Student: The target is arsenate reductase from Gammaproteobacteria: MSVEIYHNPRCSKSRATLALLEENGVTPDIRLYLENPPTEAQLADVISQLGITPRELLRKGEAEYKENNLNDDSLSDQQIIALMVQFPRLIERPIVITNGKARIGRPPEAVLEIL

The starting binder is a nanobody: QLQLVESGGGLVQAGGSLRLSCTASGRTHSMGWFRQGPGKEREFVALIFWSDGGTYYADSVKGRFTISRDNAKNTLYLQMNSLKSEDTAVYYCAALAESDNGGKLRLYWGKGTRVTVSS

Structure prediction before any mutation:
């Protein structure tokens, strides 16, 4: 079973989620998505596995949100995904992915549901 | 396989100081400390990035603990000052590093070192 986490070491919930996985005997592959962002196809798959829209994954408080007019409701799902790949600070984190399922670790314990 | 060896734990009176060490057997992307107190979940303490030396601290230890490194010795330190009873815990060294298998990033843990702060 392969487990991946989109991890930001500077984020407390990302650190807590990673520690929780390790405490439960899971050793995930770690993607430092700010340094090594997913492709658009990879992120689209993750969003589908999360069961949300691309807009629901956005971090609205980031400067890139305002600078790229992401409050514009006319943006397509594909345009939003492309912006998140180009500006990965826009991606909500952490994201845990396993067995075709995904969860956002907010709260960290939510990720235990898909293990 | 990356190995992490902690040392420096022990018994200390409240208000005292301890210095923890953690030696890594290879290169790391970042290293840090977590702790687990009696009956509590494991919690983040401090983190340092190996490339640029950037540091991050939990609010509960900010101003009292200092994380540092010695690149030549692959050694991480945690200087703990003004210790309180609530700092009593097993302290775990953790490192983010590439694995031998395919170079994927993994989190590695030491076995932990016990710190007891008596009142």
């Amino acid at each position: 079973m392969s487990v991946e986490i989109y991890h930001n070491p500077r984020c407390s919930k990302s650190r807590a989620t990673l520690a929780l996985l390790e405490e439960n005997g899971v050793t995930p592959d770690i993607r430092l998505y700010l340094e090594n962002p997913p492709t658009e196809a990879q992120l689209a798959d993750v969003i589908s596995q999360l069961g949300i829209t691309p807009r629901e994954l956005l971090r609205k408080g980031e400067a890139e949100y305002k600078e790229n007019n992401l409050n514009d409701d006319s943006l397509s799902d594909q345009q939003i995904i492309a912006l998140m790949v180009q500006f990965p600070r826009l991606i909500e984190r952490p994201i845990v992915i396993t067995n075709g399922k995904a969860r956002i670790g907010r709260p960290p314990e939510a990720v235990l549901e898909i293990l | 396989q990356l190995q992490l060896v902690e040392s420096g734990g022990g018994l200390v009176q409240a208000g005292g100081s301890l210095r923890l060490s953690c030696t890594a057997s290879g290169r790391t992307h970042s290293m840090g400390w977590f702790r687990q107190g009696p009956g509590k979940e494991r919690e983040f303490v401090a983190l340092i990035f190996w490339s640029d030396g950037g540091t991050y601290y939990a609010d509960s230890v900010k101003g009292r603990f200092t994380i540092s490194r010695d690149n030549a010795k692959n050694t991480l330190y945690l200087q703990m000052n003004s210790l309180k009873s609530e700092d009593t815990a097993v302290y775990y060294c953790a490192a983010l590093a590439e694995s031998d298998n395919g170079g994927k990033l993994r989190l590695y843990w030491g076995k932990g070192t016990r710190v007891t702060v008596s009142s």

Where do they meet?

Tutor: Numbering each chain sequentially, the site includes the target's nonpolar Pro9, Leu18, Ile30 and Leu32, and its charged Arg10, Arg15, Glu22, Asp29 and Glu35. All structures and binding effects here are computed, not measured. Each candidate is compared with the parent, the best design so far.

Student: In the binder, what about phenylalanine 49 to glutamine, arginine 106 to leucine and leucine 107 to histidine? The originals touch target Pro9 and Arg10, Asp29, and Leu18 and Glu22, respectively.

Tutor: A large predicted loss, with no reliable pose. Losing nonpolar packing and a salt bridge together may explain it.

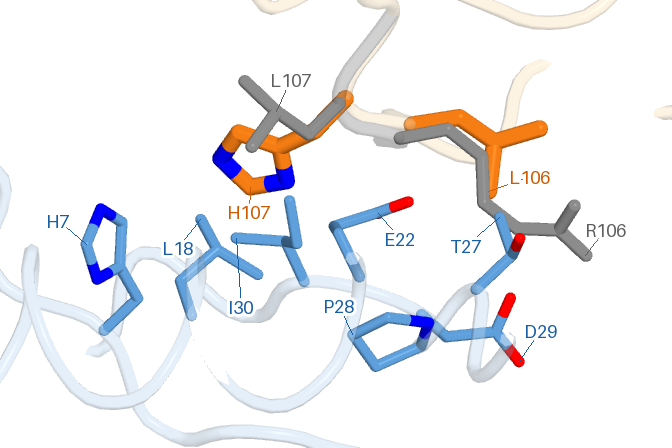
Leucine 107 to histidine and arginine 106 to leucine, overlaid near target Leu18 and Asp29, with old side chains gray, new ones orange and target residues blue. The close-ups each come from a single predicted structure, whose polar contacts are dashed; the discussion ignores those that don't recur across predictions.

Student: Phenylalanine 49 to aspartate, with glycine 102 to proline? Gly102 has no steady partner.

Tutor: This candidate is predicted to bind worse. Its placement is uncertain, so contacts cannot say why.

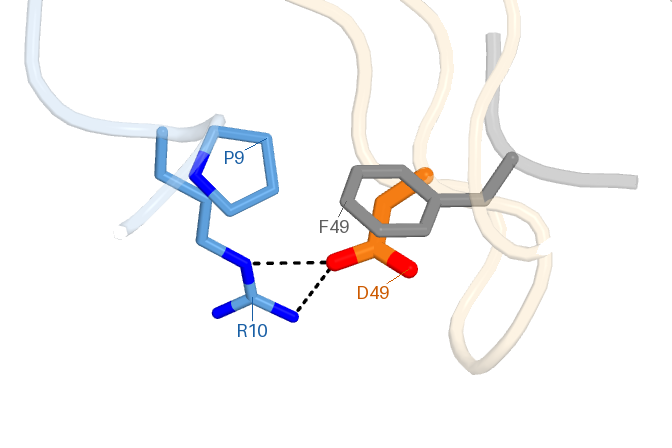
Phenylalanine 49 to aspartate, beside target Pro9 and Arg10.

Student: Leucine 96 to isoleucine, leucine 105 to valine and arginine 106 to threonine? Both leucines rest against target Ile30 and Leu32.

Tutor: Predicted binding is far weaker, the pose unresolved. Branching near the backbone might spoil the leucines' fit, though Arg106's salt bridge also goes.

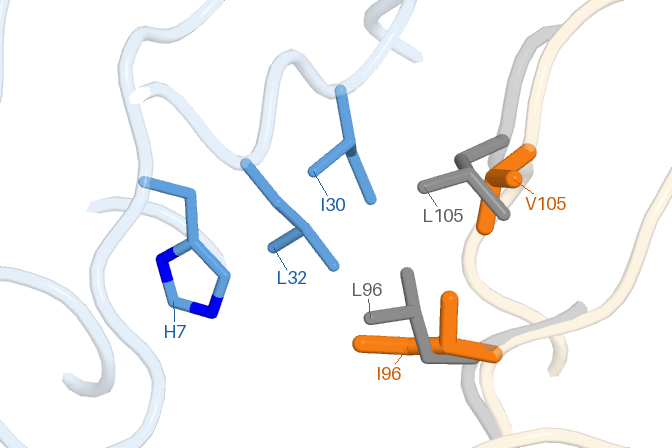
Leucine 105 to valine and leucine 96 to isoleucine, overlaid near target Ile30 and Leu32.

Student: Phenylalanine 49 to threonine and leucine 107 to alanine, shrinking the side chains against target Pro9 and Leu18?

Tutor: That is expected to reduce affinity. No dependable pose emerges; perhaps too little nonpolar surface is buried.

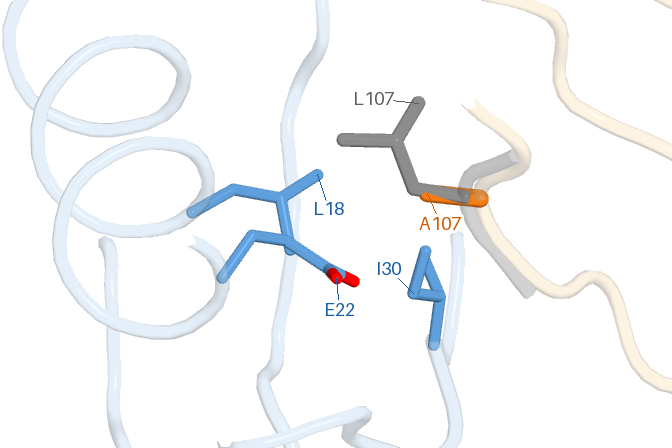
Leucine 107 to alanine, overlaid near target Leu18 and Glu22.

Student: Tryptophan 50 to threonine, lysine 104 to tyrosine and leucine 107 to alanine? Trp50 lacks steady contacts, while Lys104 forms a salt bridge with target Asp29.

Tutor: A predicted loss. Without a trustworthy pose, the cause stays open.

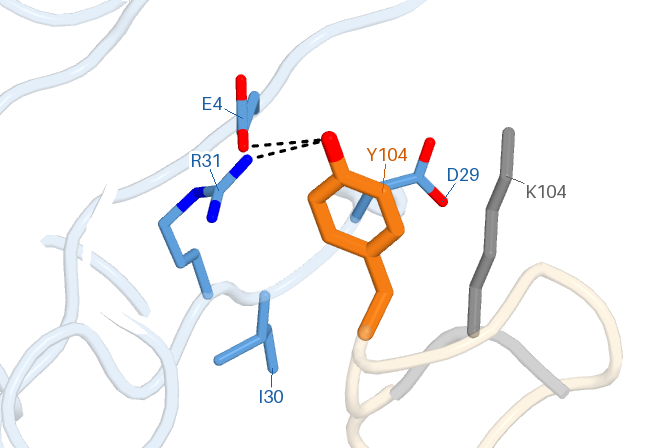
Lysine 104 to tyrosine, near target Glu4 and Asp29.

Student: Tyrosine 56 to phenylalanine, arginine 106 to glutamine and leucine 107 to aspartate? Tyr56 hydrogen-bonds to target Arg10.

Tutor: These are predicted to diminish binding greatly. The geometry is uncertain, but aspartate could repel target Glu22.

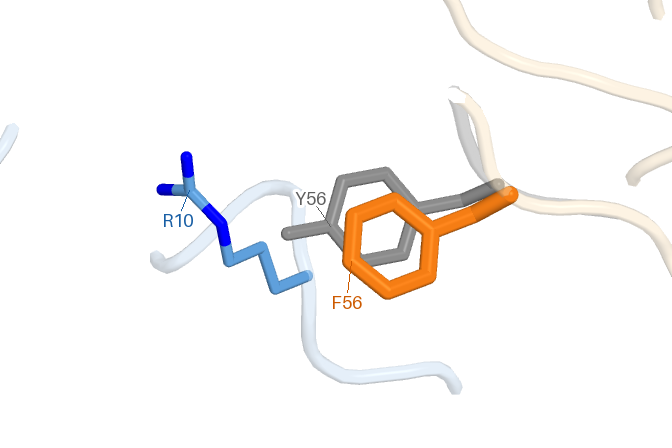
Tyrosine 56 to phenylalanine, overlaid near target Arg10.

Student: Leucine 96 to tryptophan and leucine 105 to phenylalanine, both against target Ile30 and Leu32?

Tutor: The candidate is predicted to bind far worse and has no settled placement. The rings may crowd the backbone hydrogen bond between binder residue 105 and target Ile30.

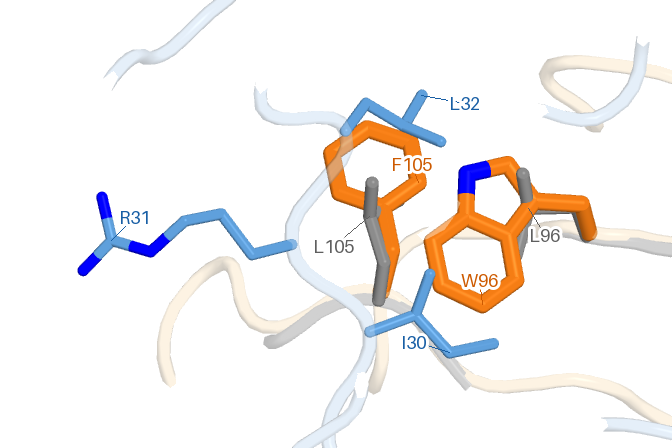
Leucine 96 to tryptophan and leucine 105 to phenylalanine, overlaid near target Ile30 and Leu32.

Student: Phenylalanine 49 to isoleucine and lysine 104 to tyrosine, at the contacts with target Pro9, Arg10 and Asp29?

Tutor: A predicted gain, and this becomes the parent. Ile49 keeps both contacts, and Tyr104 lies against Asp29 without the salt bridge. Shape may fit better, but neither substitution is isolated.

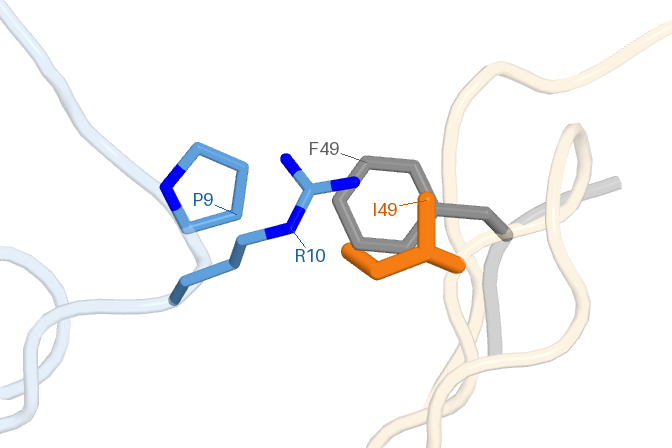
Phenylalanine 49 to isoleucine, beside target Pro9 and Arg10.

Student: Tyrosine 104 to arginine and arginine 106 to tryptophan? Both meet target Asp29, and Arg106 now touches target Thr27.

Tutor: Expected affinity falls sharply, leaving no clear pose. Tryptophan may fit poorly where arginine pairs with Asp29.

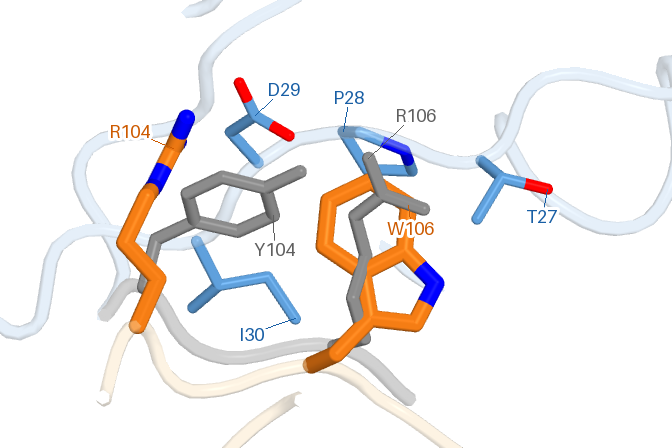
Arginine 106 to tryptophan and tyrosine 104 to arginine, overlaid near target Thr27 and Asp29.

Student: Histidine 29 to tyrosine, isoleucine 49 to aspartate and leucine 107 to alanine? Binder His29 touches target Leu32 and hydrogen-bonds to target Glu35.

Tutor: A large predicted loss, without reliable contacts. Aspartate may be a poor neighbour for nonpolar target Pro9.

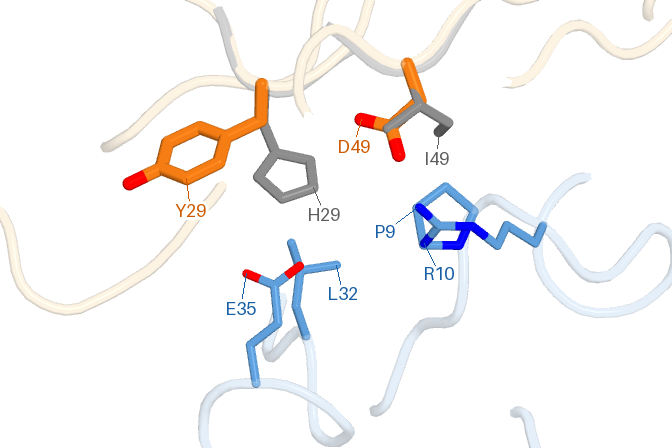
Histidine 29 to tyrosine and isoleucine 49 to aspartate, overlaid near target Pro9 and Glu35.

Student: Leucine 96 to tyrosine and arginine 106 to valine, facing target Ile30 and Asp29?

Tutor: This is predicted to bind much more weakly. Placement is doubtful; crowding and the missing charge are both plausible causes.

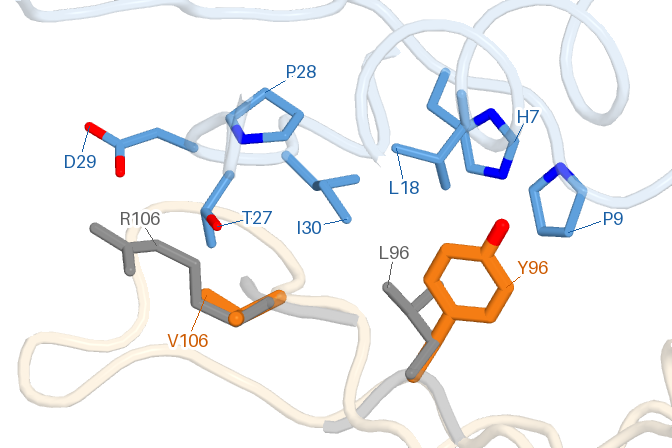
Leucine 96 to tyrosine and arginine 106 to valine, overlaid near target Asp29 and Ile30.

Student: Isoleucine 49 to glutamate, serine 51 to arginine and leucine 107 to alanine? Of these, only Ser51 lacks a steady partner.

Tutor: Predicted binding is about unchanged, so the parent stays. Glu49 forms a salt bridge with target Arg10 but leaves Pro9, Arg51 reaches target Glu35, and Ala107 only grazes the surface. New hydrogen bonds to target Glu4, Asp29 and Asn36 may help offset lost packing.

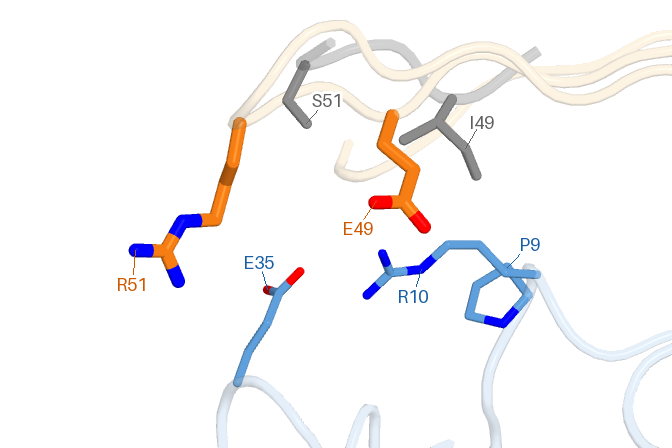
Isoleucine 49 to glutamate and serine 51 to arginine, near target Arg10 and Glu35.

Student: Leucine 47 to phenylalanine, tyrosine 56 to phenylalanine and leucine 107 to tyrosine? They touch target Pro9, Arg10, and Leu18 and Glu22, respectively.

Tutor: They are expected to reduce affinity greatly. No convincing pose results, possibly because two leucine sites must accommodate rings.

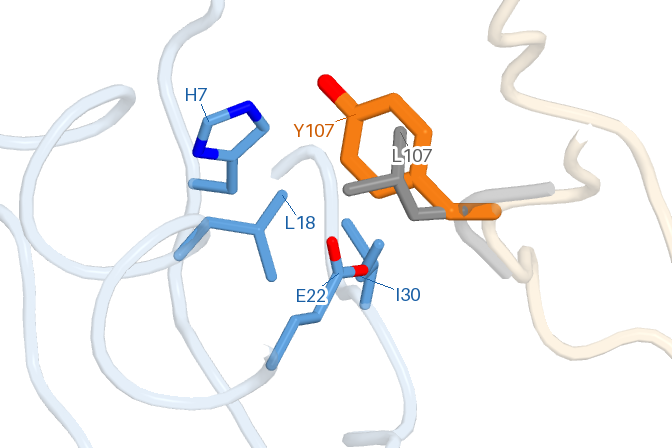
Leucine 107 to tyrosine, near target Leu18 and Glu22.

Student: Isoleucine 49 to glutamate, leucine 96 to glutamate and leucine 107 to alanine? Leu96 still meets target Ile30 and Leu32.

Tutor: A large predicted loss, the pose undetermined. Glu49 and Ala107 are tolerated alongside Arg51, so suspicion falls on burying a charge at 96, although Arg51 is also absent.

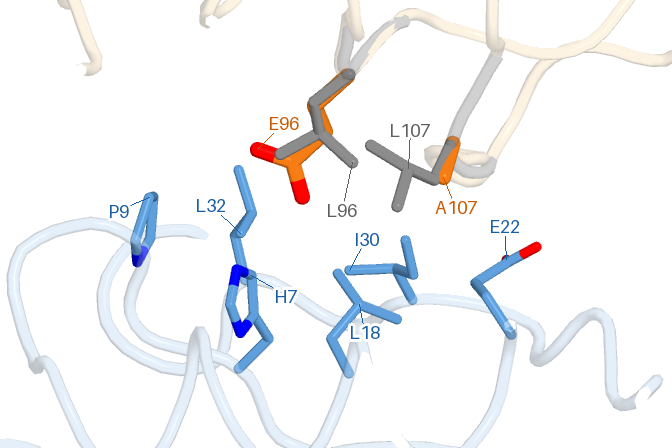
Leucine 96 to glutamate and leucine 107 to alanine, overlaid near target Leu18 and Ile30.

Student: Tyrosine 56 to arginine, leucine 96 to proline and leucine 105 to isoleucine, at the contacts with target Arg10, Ile30 and Leu32?

Tutor: Modelled binding is far worse, with no firm placement. Arginine could repel Arg10, and proline could distort the binder's backbone.

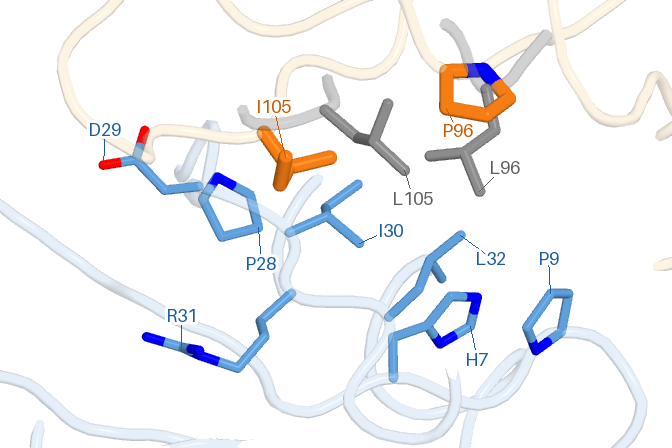
Leucine 105 to isoleucine and leucine 96 to proline, overlaid near target Ile30 and Leu32.

Student: Leucine 96 to histidine and tyrosine 104 to arginine, beside target Ile30 and Asp29?

Tutor: The pair is predicted to diminish binding sharply. Contacts are uncertain, but histidine may be too polar here.

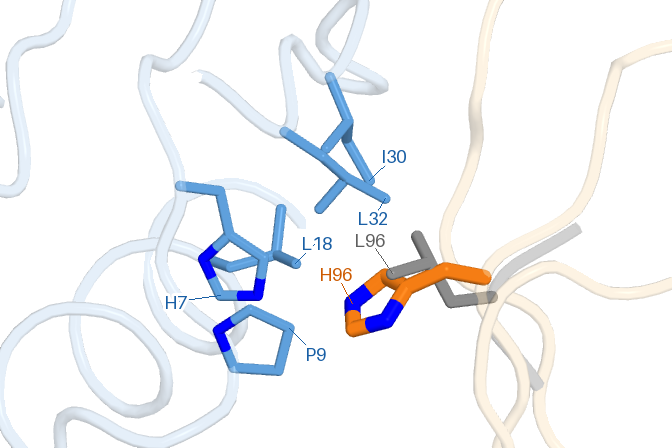
Leucine 96 to histidine, near target Pro9, Ile30 and Leu32.

Student: Histidine 29 to tyrosine, asparagine 101 to arginine and leucine 107 to alanine? His29 meets target Leu32 and Glu35, Leu107 meets target Leu18 and Glu22, and Asn101 has no steady partner.

Tutor: This candidate is predicted to bind far more tightly and becomes the parent. Tyr29 hydrogen-bonds to target Arg10 and Glu35, Arg101 forms a salt bridge with target Asp29, and Ala107 makes only glancing contact. Binder Gly103 and Tyr104 gain hydrogen bonds to target Asn36 and Glu4. Tyr29 and Ala107 also appear in a large predicted loss with Asp49, so adding Arg101, keeping Ile49, or both probably matter.

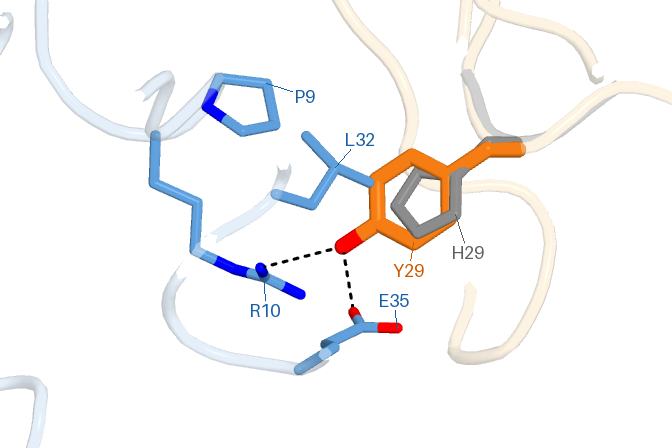
Histidine 29 to tyrosine, near target Arg10, Leu32 and Glu35.

Student: Tyrosine 104 to asparagine and arginine 106 to glutamate? Tyr104 now touches target Glu4 and Asp29 through Arg31; Arg106 touches target Thr27.

Tutor: A large predicted loss. The binder sits differently, with Asn104 against target Leu58 and Lys60, and Glu106 without steady contact. Losing the ring and adding an acid near target Asp29 may disfavor the original site.

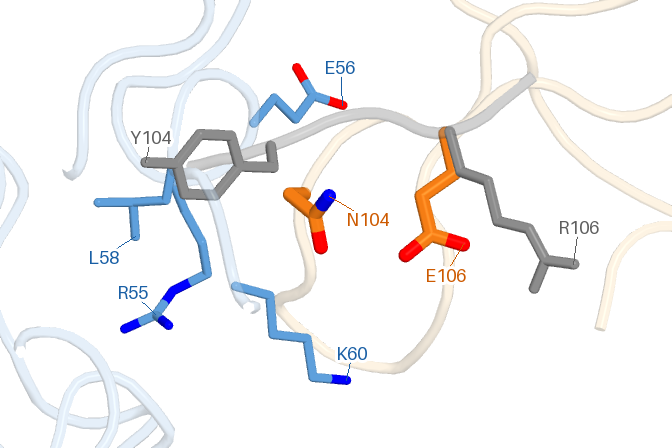
Tyrosine 104 to asparagine and arginine 106 to glutamate, with the parent overlaid on the new pose near target Leu58 and Lys60.

Student: Leucine 47 to valine, aspartate 52 to glycine and tyrosine 56 to phenylalanine? Leu47 touches target Pro9; Asp52 and Tyr56 hold target Arg10 by a salt bridge and a hydrogen bond.

Tutor: Expected affinity drops steeply. Both bonds vanish, though Phe56 still touches Arg10. Val47 only brushes Pro9, and binder Arg101 loses its packing against target Asp29. A looser hold on the Pro9 and Arg10 loop probably contributes.

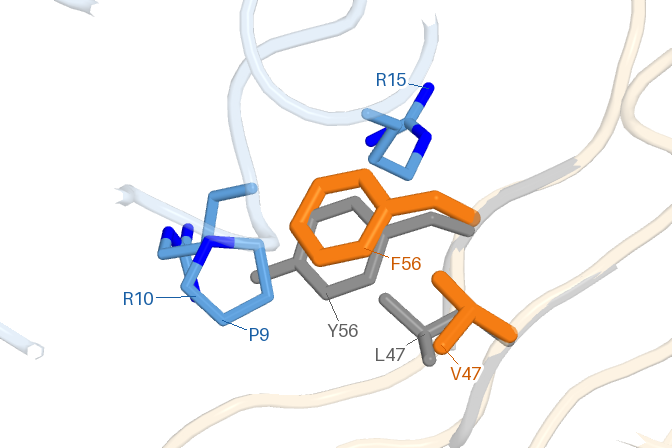
Tyrosine 56 to phenylalanine and leucine 47 to valine, near target Pro9, Arg10 and Arg15.

Student: Which design is best overall?

Tutor: The one carrying Tyr29, Ile49, Arg101, Tyr104 and Ala107, predicted to bind far better than the start, in a confidently modelled pose: QLQLVESGGGLVQAGGSLRLSCTASGRTYSMGWFRQGPGKEREFVALIIWSDGGTYYADSVKGRFTISRDNAKNTLYLQMNSLKSEDTAVYYCAALAESDRGGYLRAYWGKGTRVTVSS

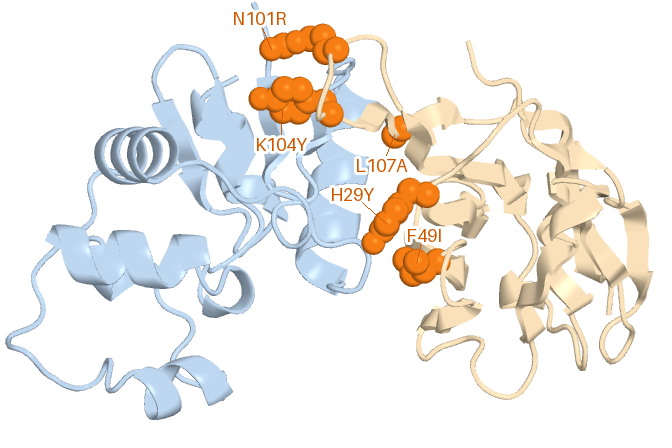
The final complex, with the target pale blue, the binder pale orange and substituted side chains as orange spheres.

Student: What does this target want from a binder?

Tutor: The predictions favor medium aliphatic side chains on its nonpolar patch: binder Leu47, Ile49 and Leu96 around target Pro9, and binder Leu105 against target Ile30 and Leu32, with its backbone hydrogen bond intact. Around that, they favor polar partners for the target's charges: Tyr29, Asp52 and Tyr56 for Arg10, Tyr29 also for Glu35, Arg101 for Asp29, and Tyr104 for Glu4. Binder position 107 can be small in the right company.

They disfavor stripping away Arg10's partners or replacing binder Leu96, Leu105 or Arg106. Every candidate combines substitutions, however, so these single-position preferences remain inferences.